# Editing a nanobody against a heavy metal transport/detoxification protein

The target was a heavy metal transport/detoxification protein from Pedosphaera parvula, possibly a single domain of it.

Target sequence: MLGTEDDMDKKNIANLSPEERLLETHVIEIDGMTCDSCVNIINDALQAVDGVKEVRVDRPNRRVHVTYDSSKTNIPALHDVLLDHGYRPTIFAEPAR

Starting nanobody, numbered sequentially like the target: QVQLVESGGGLVQPGGSLRLSCVDSRSIIGIATQNWYRQAPGKERELVAALLRTGRTMYADSVKGRFTISRDNAKNTVYLQMRDLKPEDTAVYYCNLLGVGGSGGPPWGQGTQVTVSS

A model of the two together, with the target as the first chain:
Amino acid sequence: MLGTEDDMDKKNIANLSPEERLLETHVIEIDGMTCDSCVNIINDALQAVDGVKEVRVDRPNRRVHVTYDSSKTNIPALHDVLLDHGYRPTIFAEPAR
Amino acid sequence: QVQLVESGGGLVQPGGSLRLSCVDSRSIIGIATQNWYRQAPGKERELVAALLRTGRTMYADSVKGRFTISRDNAKNTVYLQMRDLKPEDTAVYYCNLLGVGGSGGPPWGQGTQVTVSS
């Protein structure tokens, strides 16, 4: 999505298995991540999702880095999980008017 | 297994409209994240639209302002209203439902073909 696909993907994608090519890493900005216990709650909630491989919570910047298998889950489902636990992702799309 | 049936595709001219439907026989729409994906020939399947359990929506940048996802819980149906269709929207469109905690990878159905051509 960011940057040019042609330069970034040439060597690494050619060497990946089909399963590895489905792994994506995304950064989710989260409103309400204001406490030390939030780190564990967010980590445990996201790690419980089938297809999530790694979670790194960056509390000072109010971000979480999630590596996931895109064949099993997706970003909207991860947003739903965060919302279920009282954490509001700050970037989302609305229907066109 | 989840049985999802996509319908509503067809051949349409550029600028036209279509409404896709996805019927869920197991009635889990209200407790799942509802998604539409598409896959064009030679490309990877991409997320097009999602409807969160809270009613919030997310769209790919390429379809914002033209596509609308919605649902009717009483009919166990998710819709994708597509307007101002373009040739690059040509693809097989798939729906899926992702529950809390996941239920394995999404079972993909046959999808519904959308072809935008003059």

All structures here were modelled, and every binding outcome is a prediction drawn from those models rather than a measurement.

## Round 1: R53M

The starting design, the first reference, could not be placed reliably on the target, so its CDR2 residue Arg53 had no assignable partners. It would seem that R53M left predicted affinity about where it was. The variant was equally hard to place, revealing little about this position, and Arg53 stayed.

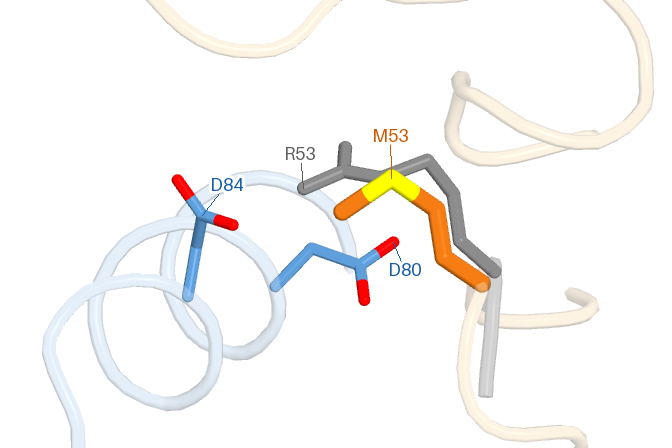
R53M near target Asp80 and Asp84, with the old side chain gray, the new one orange and target residues blue. Each close-up shows one of several predicted models, with close polar atoms joined by dashes; the text follows the consensus of the predictions, so the two can differ.

## Round 2: P106I

Pro106, in the binder's CDR3, likewise had no known partners. Looking at P106I, the computed binding verdict was favorable, and this became the reference. A defined pose emerged, with Ile106 resting against target Ser71 and Lys72 and hydrogen bonding to Ser71, backbone to backbone. Proline lacks a backbone NH, so replacing it may have allowed this pairing.

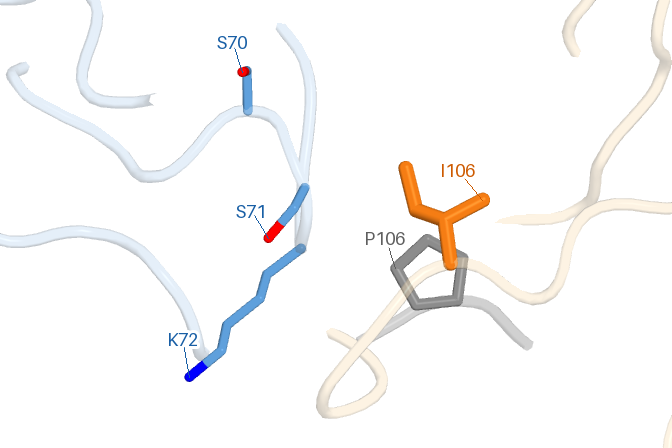
P106I beside target Ser70, Ser71 and Lys72.

## Round 3: R53L

Binder Arg53 now lay against target Asp80, hydrogen bonded to it through the backbone, and formed salt bridges with Asp80 and Asp84. Relative to the reference, R53L was predicted to bind far worse and was dropped. No dependable pose remained. Leucine cannot pair with carboxylates, which suggested that the positive charge helped anchor CDR2.

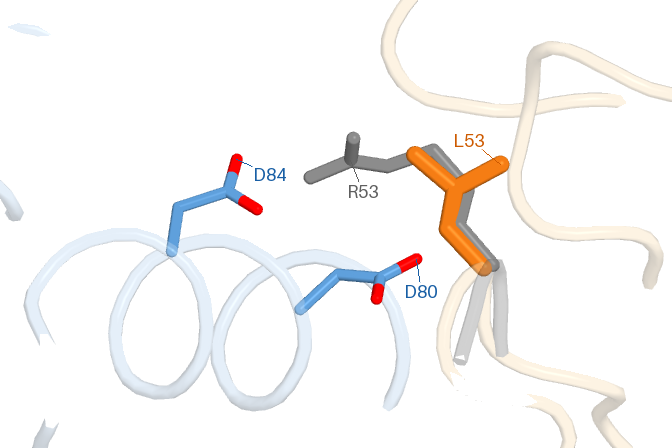
R53L laid onto the earlier pose, with target Asp80 and Asp84.

## Round 4: T54L/M58S

In CDR2, Thr54 grazed target Asp80 and Leu83, while Met58 leaned on target Pro76 and His79. It would seem that T54L/M58S lowered predicted affinity, and neither edit was kept. The pose became uncertain. Small, polar serine may have failed to cover the surface that methionine did, though the edits were not separated.

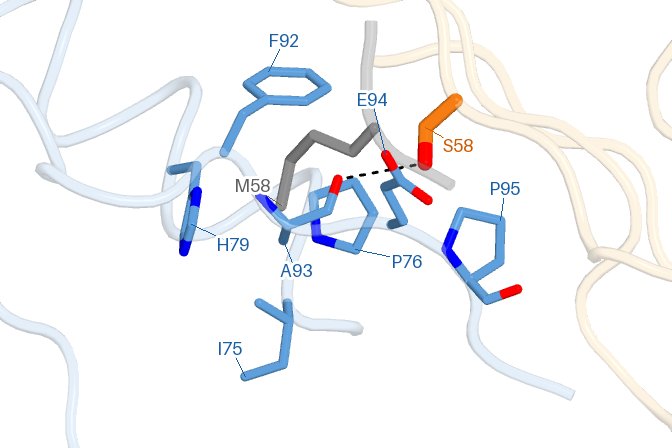
M58S among target residues including Pro76, His79 and Phe92.

## Round 5: A50V/Y59K

The binder's Ala50 sat against target Pro76, and its Tyr59 just reached target Phe92. Looking at A50V/Y59K, the predicted verdict was strongly unfavorable, so the reference stood. The model no longer settled on a pose. Branched valine might have crowded the proline, or lysine might have suited the aromatic neighbor poorly.

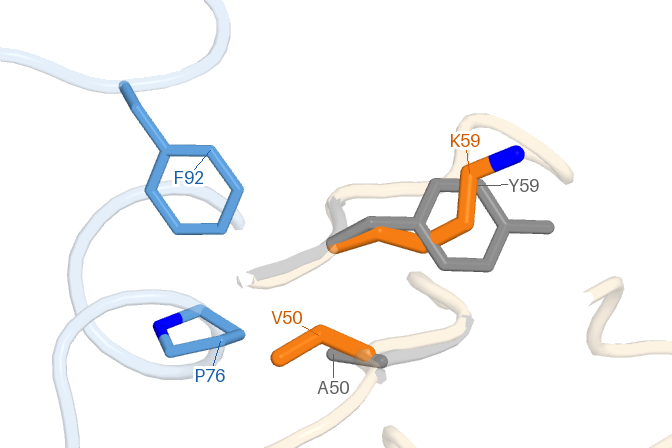
A50V/Y59K laid onto the earlier pose, with target Pro76 and Phe92.

## Round 6: G101V

Gly101, in CDR3, made no lasting contact with the target. Relative to the reference, G101V was predicted to bind about the same and was not adopted. The pose shifted, but valine found no steady partner either, so its extra nonpolar surface probably went unused.

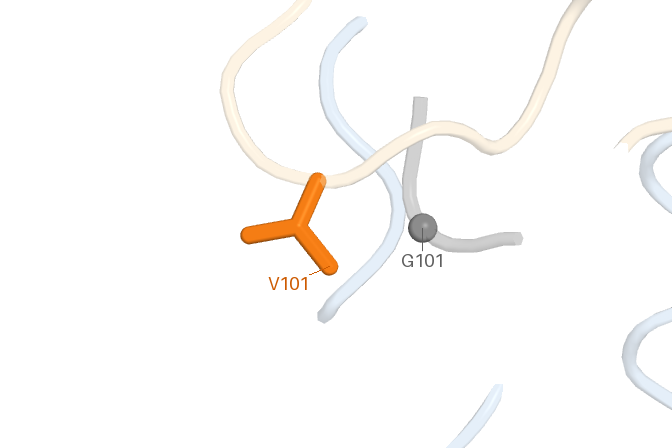
G101V with the old binder laid onto the new pose and no target residue close enough to draw.

## Round 7: R53Y

This edit returned to binder Arg53, the salt-bridge partner of target Asp80 and Asp84. It would seem that R53Y left predicted affinity much lower, and arginine stayed. The binder could no longer be placed with confidence. Tyrosine offers size and a hydrogen-bond donor, but these apparently could not replace a positive charge.

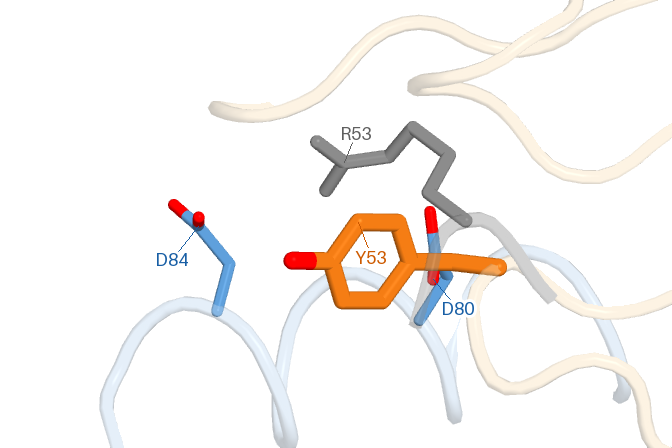
R53Y near target Asp80 and Asp84.

## Round 8: G104Q

Gly104, in CDR3, made a backbone hydrogen bond to target Asp50. Looking at G104Q, the computed verdict was neutral, and glycine was retained. Gln104 only brushed Asp50, and the hydrogen bond was gone, suggesting that this bond was dispensable.

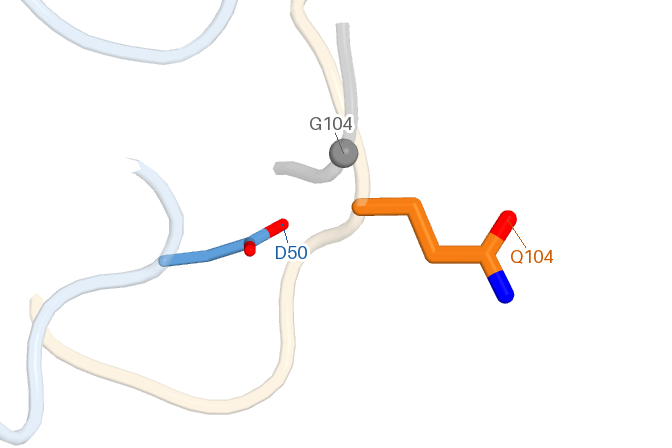
G104Q beside target Asp50.

## Round 9: R56M/G101T

Arg56, in CDR2, hydrogen bonded to the backbone of target Pro89 and Thr90 and touched Ile91; binder Gly101 had no steady partner. Relative to the reference, R56M/G101T was expected to bind about equally well, and both edits were set aside. Met56 settled against target Leu83, while Thr101 stayed unengaged. The new hydrophobic contact may have offset the lost ones.

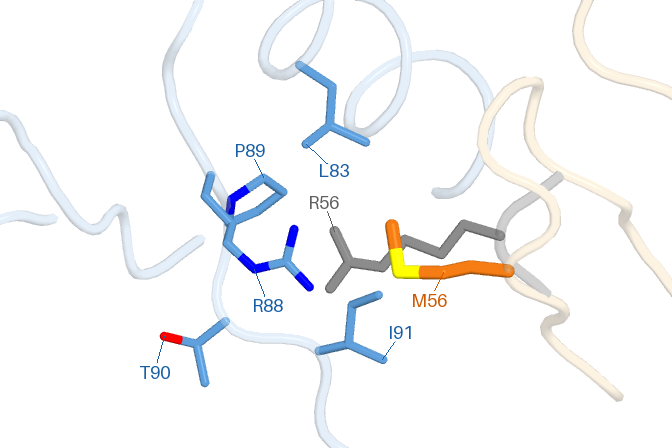
R56M with target Leu83, Arg88, Pro89, Thr90 and Ile91.

## Round 10: T54M/G102S

Binder Thr54 skimmed target Asp80 and Leu83, and Gly102 in CDR3 skimmed target Asp50. It would seem that T54M/G102S raised predicted affinity, and both edits entered the reference. Met54 made only faint contact with Asp80, as did Ser102 with Asp50, while binder Arg56 lost touch with target Ile91. These contacts did not explain the gain, and neither edit could be credited alone.

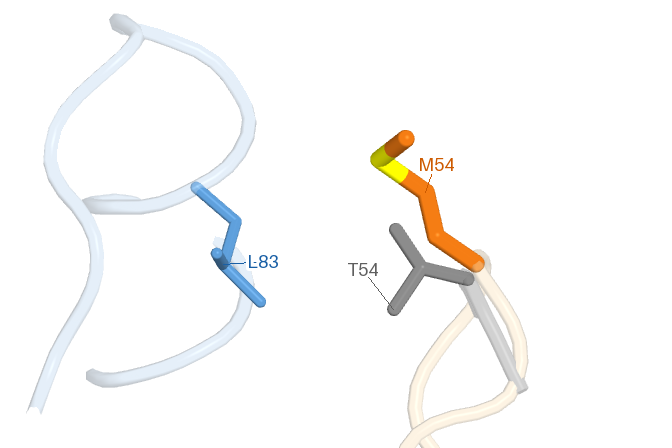
T54M near target Leu83.

## Round 11: N35Q

Asn35, in CDR1, hydrogen bonded to target Asn74. Looking at N35Q, the predicted verdict was heavily unfavorable, and asparagine stayed. No trustworthy pose survived. Glutamine carries the same amide on a chain one carbon longer, so this site probably demanded a precise reach as well as suitable chemistry.

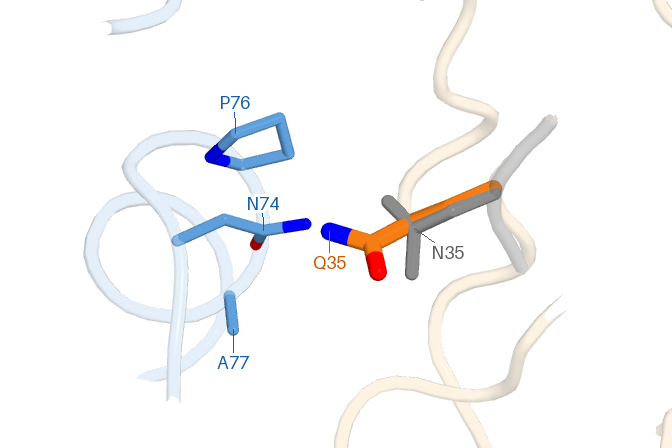
N35Q laid onto the earlier pose, with target Asn74, Pro76 and Ala77.

## Round 12: R53L

R53L was tried on the updated reference, where binder Arg53 still bridged to target Asp80 and Asp84. Relative to that reference, it was predicted to bind worse and was discarded. This time the pose held: Leu53 stayed against Asp80 and kept the backbone hydrogen bond, losing just the salt bridges. That strengthened the inference that charge mattered here, something the unplaced designs of round 1 could not show.

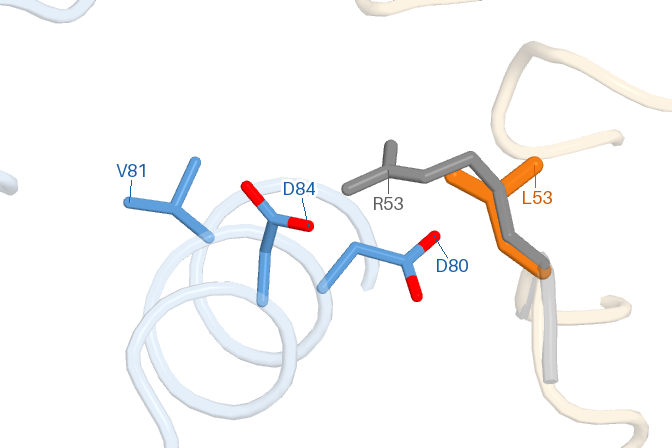
R53L with target Asp80, Val81 and Asp84.

## Round 13: T33V

Thr33, in CDR1, lay against target Pro76 and Ala77 and hydrogen bonded to Asp80. It would seem that T33V left predicted affinity roughly unchanged, so threonine remained. In a shifted pose, Val33 touched Ala77 and Asp80 without the hydrogen bond, and binder Arg53 pressed against target Asp84. Valine resembles threonine in shape, and the new packing may have compensated for the missing hydroxyl.

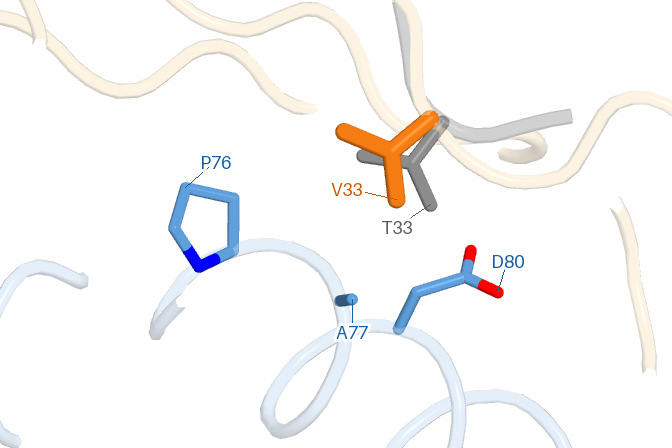
T33V with target Pro76, Ala77 and Asp80.

## Round 14: G105K

Gly105, in CDR3, lightly touched target Ser71 and Lys72. Looking at G105K, the computed verdict was favorable, and the edit was carried forward. Lys105 had the same light contacts, leaving the gain unexplained. Replacing a glycine might have restrained the flexible loop, but that was only a possibility.

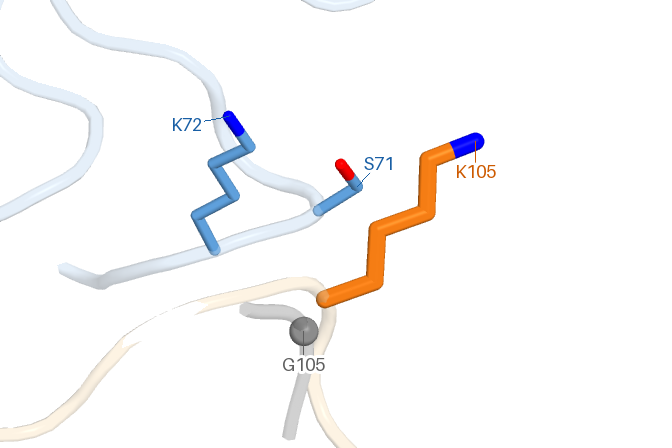
G105K beside target Ser71 and Lys72.

## Round 15: R56E

Binder Arg56 hydrogen bonded to the backbone of target Pro89 but sat close to target Arg88, another positive charge. Relative to the reference, R56E was predicted to bind better and took its place. Glu56 formed a salt bridge with Arg88 and nestled against target Leu83 and Phe92, while binder Leu52 also reached Phe92. Turning repulsion into attraction probably helped. Uncharged methionine, tried alongside G101T, had brought no gain, hinting that removing the positive charge was not enough.

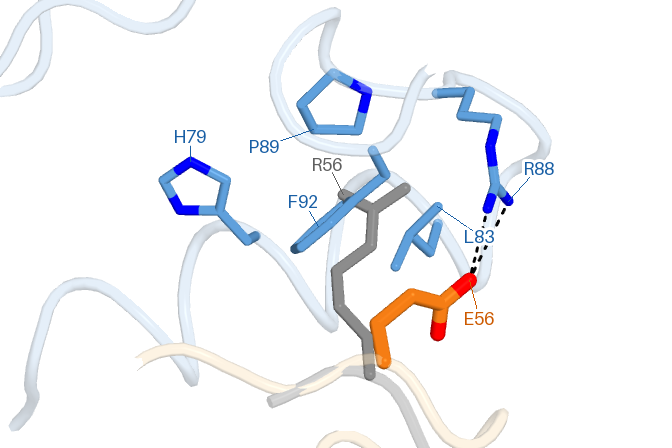
R56E with target His79, Leu83, Arg88, Pro89 and Phe92.

## Round 16: L52D/I106M

Leu52, in CDR2, fitted against target Pro76, His79, Asp80 and Phe92. Binder Ile106 touched target Ser71 and Lys72 and paired with the Ser71 backbone. It would seem that L52D/I106M sharply lowered predicted affinity, and the pair was rejected. The model lost any clear pose. Aspartate would put a negative charge on a largely nonpolar patch beside Asp80, a plausible cause, although a contribution from Met106 could not be excluded.

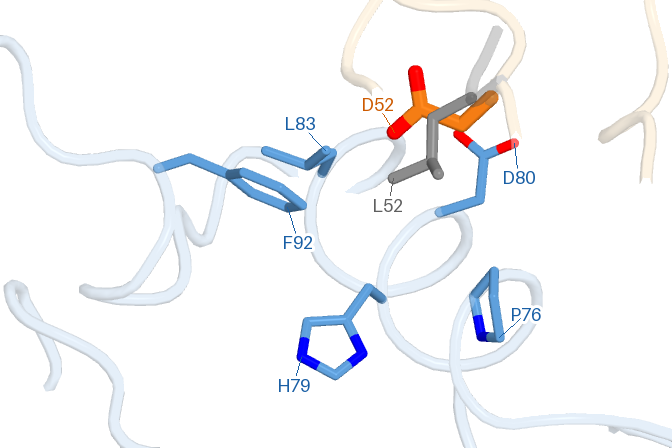
L52D laid onto the earlier pose, with target Pro76, His79, Asp80, Leu83 and Phe92.

## The resulting design

The best design carried T54M/R56E/G102S/G105K/P106I. It was predicted to bind far better than the start, though confidence in its interface was only moderate.

Final sequence: QVQLVESGGGLVQPGGSLRLSCVDSRSIIGIATQNWYRQAPGKERELVAALLRMGETMYADSVKGRFTISRDNAKNTVYLQMRDLKPEDTAVYYCNLLGVGSSGKIPWGQGTQVTVSS

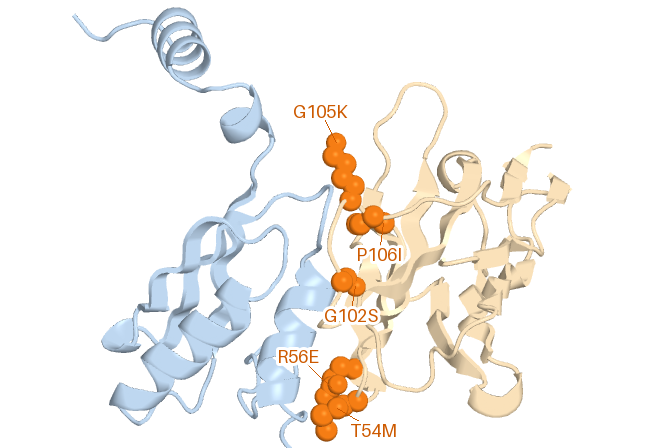
The final complex, with the target pale blue, the binder pale orange and side chains differing from the start as orange spheres.

## What this target wants from a binder

The predictions favored charge matching in CDR2: arginine at binder position 53, facing Asp80 and Asp84 on the target helix, and glutamate at 56, facing Arg88 in a target loop. Nearby, the binder's small Ala50 and hydrophobic Leu47, Leu52 and Met58 covered target Pro76, with the last two extending to His79 and Phe92. Target Asn74 took hydrogen bonds from binder Tyr37 and Asn35, where the shorter amide was preferred. At binder position 33, either threonine or valine sufficed.

In CDR3, the models favored isoleucine over proline at 106, pairing with the backbone of target Ser71, while binder Leu98 rested on target Thr73, Asn74 and Ala77. Lysine at 105 and the Met54/Ser102 pair were favored for unclear reasons, whereas the edits at 101 and 104 made little difference.

The predictions argued against leucine or tyrosine at binder position 53 and a longer amide at 35. Less certainly, since those edits came in pairs, they discouraged enlarging Ala50, shrinking Met58 or putting a negative charge at 52.